# A nanobody against a helical surface of asparagine synthase

The starting design was a 122-residue nanobody modelled against a sequence, possibly a single domain, from the glutamine-hydrolyzing asparagine synthase of Candidatus Egerieicola pullicola.

Target: MRQKRPIPAKTADKKKLGFPVPVRAWLRDEQYAGVVRKAFNTPAAEQFFRTKELNAMLDQHISGKRDNWRQIWCIFMFLVWYDEYFVKR

Starting nanobody: QVQLQESGGGSVQAGGSLKLSCAASGRTSGINAMGWFRQAPGQDREFVATISSNGGTLYADSVKGRFTISRDNAKNTGYLQMNSLKPEDTAVYYCAASFGMITRRLEYYLYWGQGTQVTVSS

A model of the two together, with the target as the first chain:
């Protein structure tokens, strides 16, 4: 018979399984990494960032040399947002 | 890998209604944007509507007030209710999905269905 813990151990255990956090893997998928790389090399990207550094960050992540997924994702989401609201096309 | 399958297309008279469905299967975890684009013969593919997993929406001006996008996250399925249809709505309608935020820009959508034909006759 399993004992109940007094505070949310079973709930915490299920919540602590964590997400499969696929952003890390999505950013190594060649097709999706290509979408990100295109965004990193636009005039908007050059306006706000040093794109040489963005491309190096992405290359290091794809190769497995560094786990840069949080920084890449944050920058990519900003650039998509900027494209939607501030770039006429 | 994600697969999208549209259904619900067909022929209707002007003023009629259709409801399109887009079922997502495969590695659907993390899909945020689900959208609809359409392409008439000889035209570029154009944005129709998109919805986020938390219910935020964007519509093309040409369909606002006539089309309603929705989704059922538990079924990984998106819907496009099309009312007051016009001959100008005749096109192949494509479902699209992405992990990123919703946007009108088709190049940010990674996964695409094969399309479903909608024909609106006078």
């Amino acid at each position: 018979m399993r004992q109940k813990r007094p505070i949310p151990a079973k709930t915490a255990d299920k919540k602590k399984l964590g997400f499969p956090v696929p952003v890390r893997a999505w950013l190594r998928d060649e097709q999706y990494a290509g979408v990100v790389r295109k965004a990193f090399n636009t005039p908007a990207a050059e306006q706000f960032f040093r794109t040489k550094e963005l491309n190096a960050m992405l290359d290091q992540h794809i190769s497995g040399k560094r786990d840069n997924w949080r920084q890449i994702w944050c920058i990519f989401m900003f650039l998509v947002w900027y494209d939607e609201y501030f770039v006429k096309r | 890998q994600v697969q999208l399958q549209e259904s619900g297309g067909g022929s209707v008279q002007a003023g009629g209604s259709l409801k399109l469905s887009c079922a997502a299967s495969g590695r659907t975890s993390g899909i945020n944007a689900m959208g609809w684009f359409r392409q008439a013969p000889g035209q570029d593919r154009e944005f129709v509507a998109t919805i986020s997993s938390n219910g935020g929406t964007l519509y093309a001006d040409s369909v606002k007030g006539r089309f309603t996008i929705s989704r059922d996250n538990a079924k990984n399925t998106g819907y496009l209710q099309m009312n007051s249809l016009k001959p100008e709505d005749t096109a192949v309608y494509y479902c699209a999905a992405s992990f990123g935020m919703i946007t009108r820009r088709l190049e940010y959508y990674l996964y695409w269905g094969q399309g479903t034909q909608v024909t609106v006759s006078s």

Nothing was measured: all structures and effects on binding came from computational prediction. Residues are numbered sequentially along each chain, without an antibody numbering scheme.

The nanobody sat against the target's helices through CDR3. Its F99 and L110 lay by the target's Y32, while M101, T103 and Y108 gathered around the target's V80. Its R104, R105 and E107 faced a charged edge formed by the target's D83, E84 and R89.

## CDR3 along the helices

The double substitution M101P/L110A was predicted to boost binding greatly. In CDR3, proline kept methionine's contact with the target's V80 and exchanged W81 for M77. Alanine retained leucine's contacts with the target's Q31 and Y32, adding V35 and a backbone hydrogen bond to Q31. The binder's S98 and G100 also gained hydrogen bonds to Y32. A smaller side chain may have let the loop settle closer, though neither substitution was tested alone. This variant became the running best.

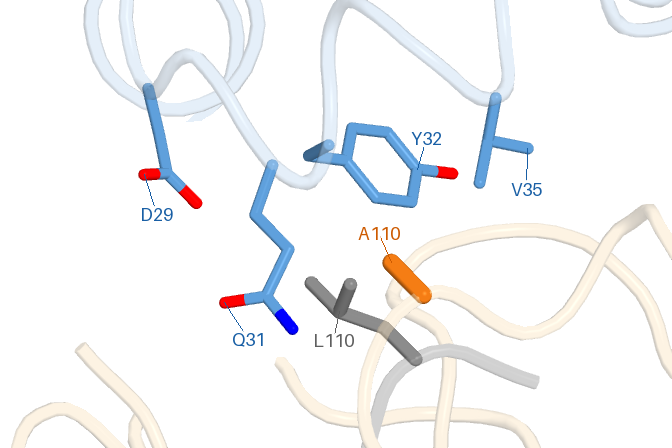
L110A beside the target's Q31, Y32 and V35, with the old side chain gray, the new one orange and target residues blue. Only one of the repeated predictions is pictured each time, with dashes for its possible hydrogen bonds; the discussion ignores those that don't recur across predictions.

S98G left predicted affinity about the same. Removing this CDR3 hydroxyl eliminated its hydrogen bond to the target's Y32, suggesting that the bond contributed little.

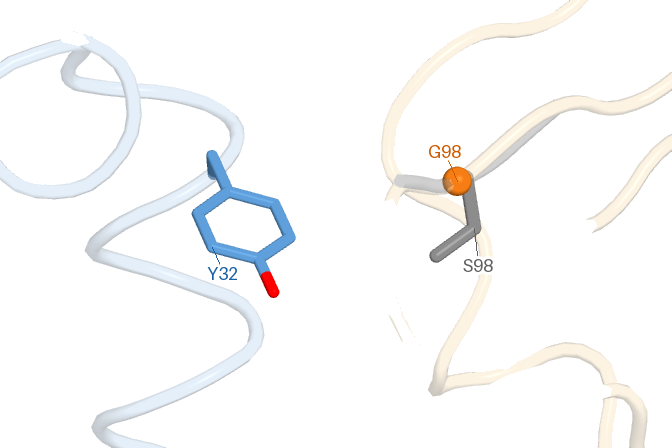
S98G beside the target's Y32.

## The charged edge

With R105S, predicted affinity was lower. The CDR3 arginine had formed a salt bridge with the target's D83 and hydrogen bonds to the backbone of D83 and V87. Serine bonded to the target's D83 and K88, but a short, neutral side chain apparently could not replace that network.

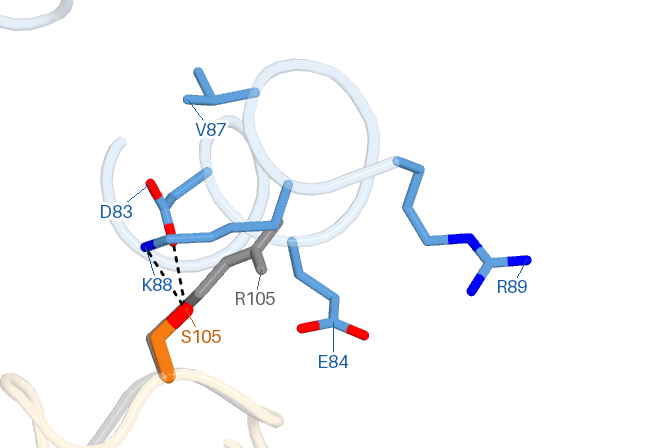
R105S among the target's D83, V87, K88 and R89.

L58R, in CDR2, made no appreciable difference to predicted binding. Where leucine had only grazed the target's E84, arginine formed a salt bridge with it and a hydrogen bond to Y85. The cost of removing water from these polar groups may have offset the gain.

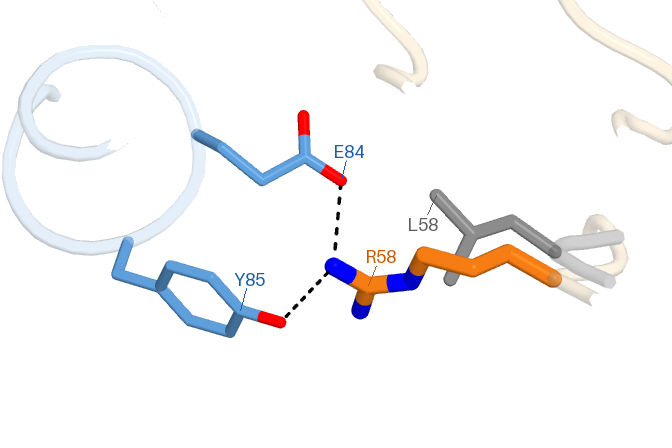
L58R near the target's E84 and Y85.

R105K/A110N was predicted to diminish binding. Lysine preserved the salt bridge and backbone bonds at the target's D83 and V87, though it lay less closely against D83. Asparagine kept the backbone bond to the target's Q31 but lost alanine's packing against Q31 and V35. Either substitution could have been responsible.

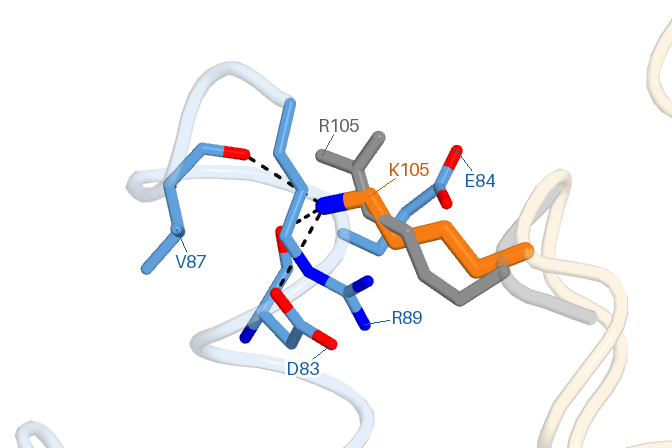
R105K facing the target's D83, V87 and R89.

## The aromatic patch and its surroundings

Predicted affinity was also lower for F99M/T103V, both in CDR3. Methionine still met the target's W26 and Y32, but without a flat ring to set against theirs. Valine, lacking threonine's hydroxyl, lost the hydrogen bond to the target's E84, along with the V80 contact. Both were plausible costs.

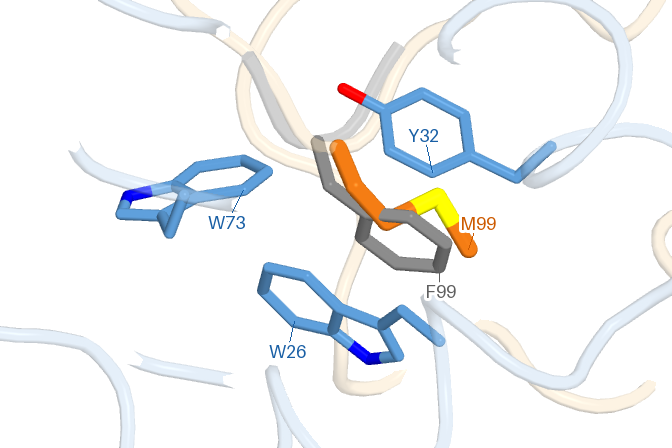
F99M beside the target's W26, Y32 and W73.

A110F was predicted to diminish binding sharply. The ring reached the target's W26 and F76, but the backbone bond to Q31 vanished and the nanobody shifted, with its F99 and G100 losing their hold on Y32. The site seemingly could not accept this bulk without displacing the loop.

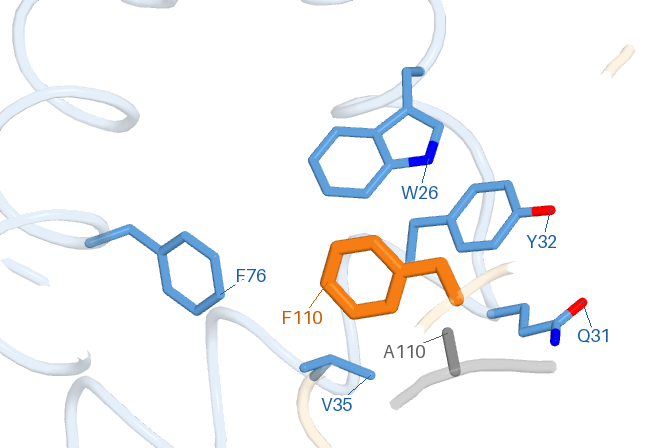
A110F among the target's W26, Q31, Y32, V35 and F76.

For G30M/P101L, predicted affinity was much lower. In CDR1, methionine lay against the target's P22 and W26, where glycine had only brushed W26. Leucine kept proline's contact with the target's M77 but lost V80, and the binder's R105 lost its salt bridge to D83. The damage could not be assigned to either substitution alone.

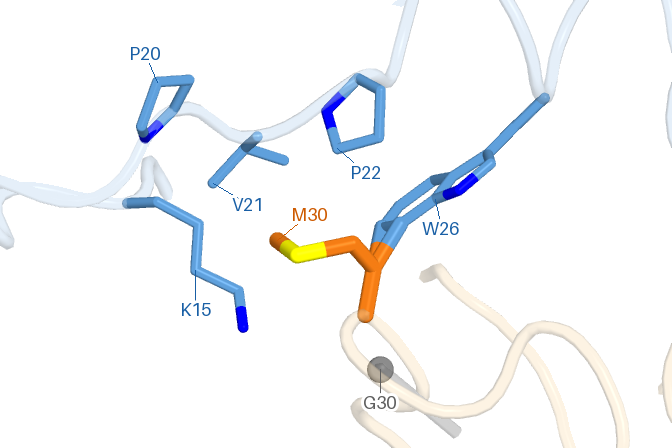
G30M near the target's P22 and W26.

## The CDR2 margin

L58N left predicted binding essentially unchanged. Like leucine, asparagine made only glancing contact with the target's E84. Together with L58R, this suggested a tolerant, peripheral position.

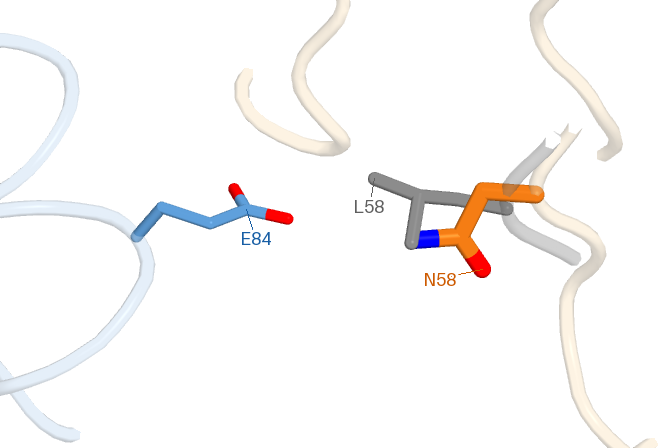
L58N near the target's E84.

## The hydrophobic face beneath CDR3

F99T was predicted to diminish binding. Threonine still touched the target's W26 and Y32 and added a hydrogen bond to Y32, while the binder's G100 lost its own. A small polar group was probably a poor substitute for a broad ring on this aromatic surface.

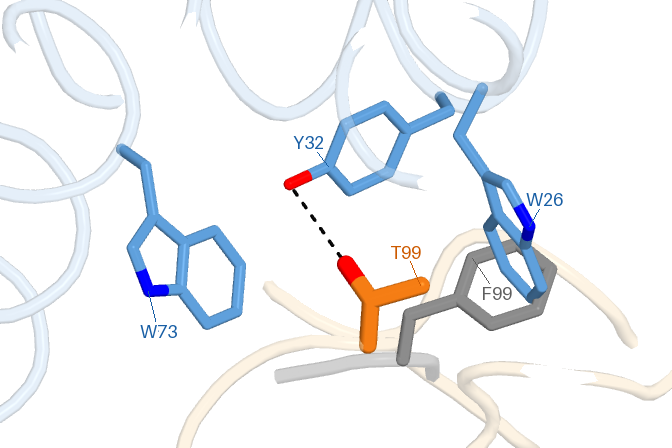
F99T beside the target's W26, Y32 and W73.

With P101F, predicted affinity held roughly steady. Phenylalanine kept contact with the target's M77 and traded V80 for W81. This hydrophobic patch evidently allowed more than one way of covering it.

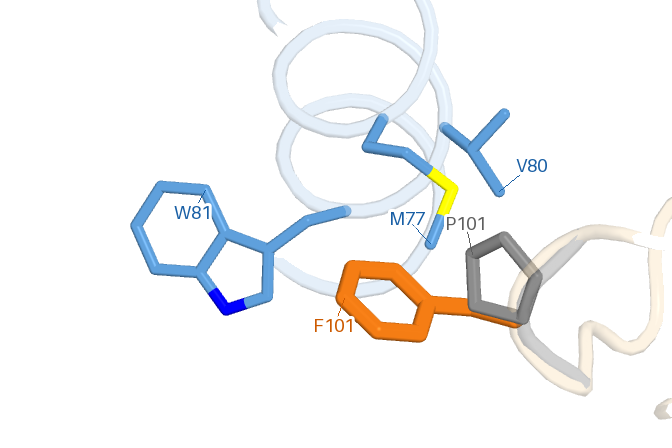
P101F against the target's M77, V80 and W81.

Y108N brought a large fall in predicted affinity. The CDR3 tyrosine had spanned the target's V35, A39 and V80 and hydrogen-bonded to D83, whereas asparagine scarcely reached V35 and V80. The nanobody shifted, and its R105 lost the bonds to the target's backbone, suggesting that tyrosine also braced neighbouring contacts.

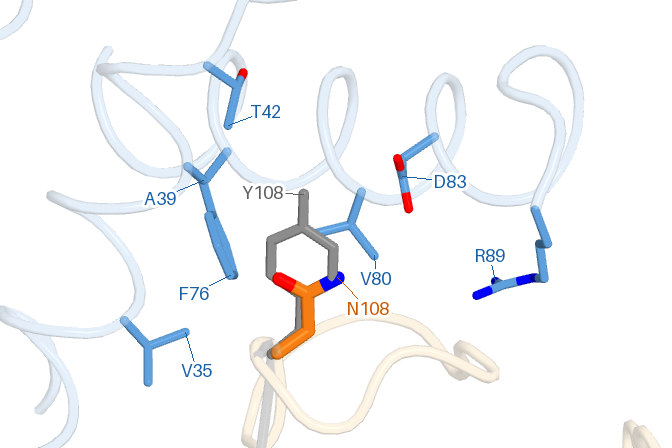
Y108N among the target's V35, A39, V80 and D83.

S29K/Y108I was likewise predicted to diminish binding greatly. Lysine in CDR1, like serine, only skimmed the target's W26. Isoleucine retained just the V80 contact, and the binder's R105 again lost its bonds to the target's backbone. The resemblance to Y108N pointed toward the missing tyrosine, although the substitutions were not separated.

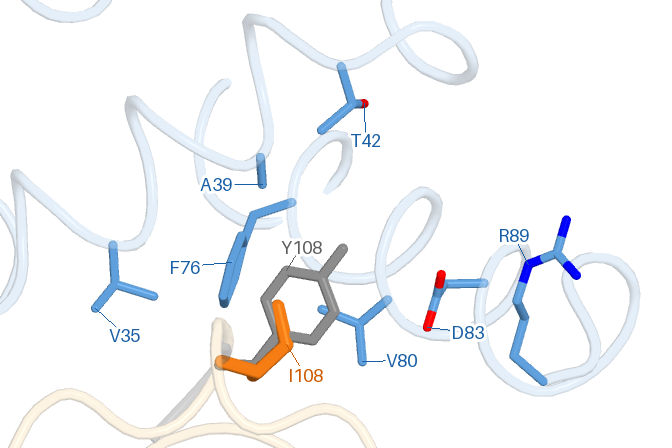
Y108I among the target's V35, A39, V80 and D83.

Predicted affinity was lower with S98F. The ring gave up serine's bond to the target's Y32 and reached F76 and V80, while the binder's G100 lost its bond to Y32 and T103 left V80. Since glycine had been tolerated here, crowding was a likelier cause than the missing hydroxyl.

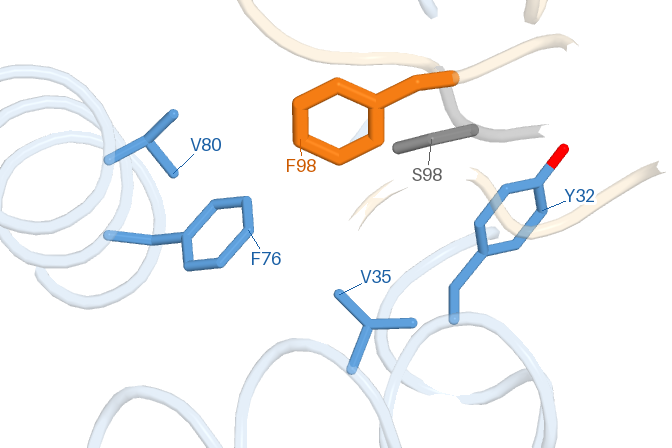
S98F among the target's Y32, F76 and V80.

## CDR2, CDR3 and CDR1 around the central contacts

N54D/P101M had little effect on predicted binding. Position 54, in CDR2, made no lasting contact as either residue, and the restored methionine returned to the target's V80 and W81. This hinted that the earlier gain owed more to L110A than to proline.

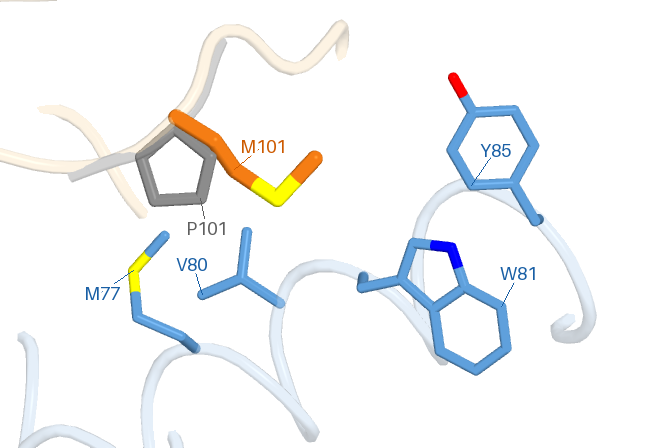
P101M against the target's M77, V80 and W81.

G30T was predicted to boost binding. Where glycine had offered almost nothing, threonine nestled against the target's W26 and Y32 and hydrogen-bonded to Y32. The binder's S98 and G100 lost their bonds to that tyrosine, but F99 gained the target's L27, V36 and W73. A compact side chain with both a methyl and a hydroxyl appeared to suit this aromatic rim, and the variant became the running best.

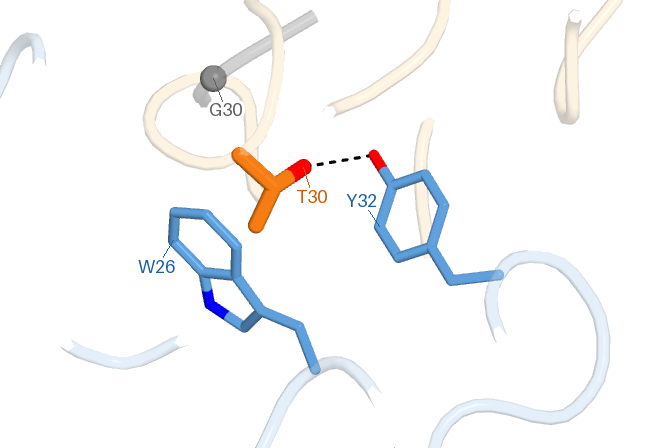
G30T beside the target's W26 and Y32.

## The assembled interface

The best design overall carried G30T/M101P/L110A. Its predicted affinity was much higher than that of the starting nanobody, although confidence in the modelled interface was only moderate.

Final nanobody: QVQLQESGGGSVQAGGSLKLSCAASGRTSTINAMGWFRQAPGQDREFVATISSNGGTLYADSVKGRFTISRDNAKNTGYLQMNSLKPEDTAVYYCAASFGPITRRLEYYAYWGQGTQVTVSS

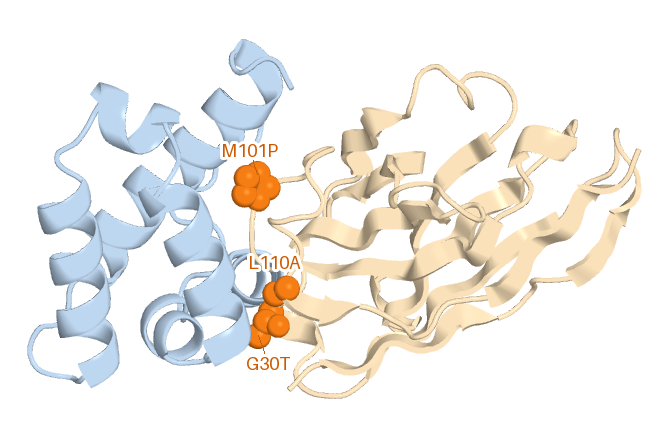
The final complex, with the target pale blue, the nanobody pale orange and side chains that differ from the start as orange spheres.

The predictions favored aromatic anchors in CDR3: F99 in the target's patch around W26 and Y32, and Y108 stretching from the hydrophobic face at V80 to D83. At the target's charged edge, they favored the long, positive R105 by D83. The binder's T103 and R104 bonded to E84 and its E107 paired with R89, though their separate contributions were not established.

Near the target's Y32, the predictions favored compact residues: alanine at binder position 110, threonine at 30, and serine or glycine at 98. Position 101 accepted proline, phenylalanine or methionine, and extra polar contacts from 58 brought no predicted gain. The changes to avoid were bulky rings at 98 or 110, a short neutral residue at 105, and loss of the aromatic ring at 99 or 108.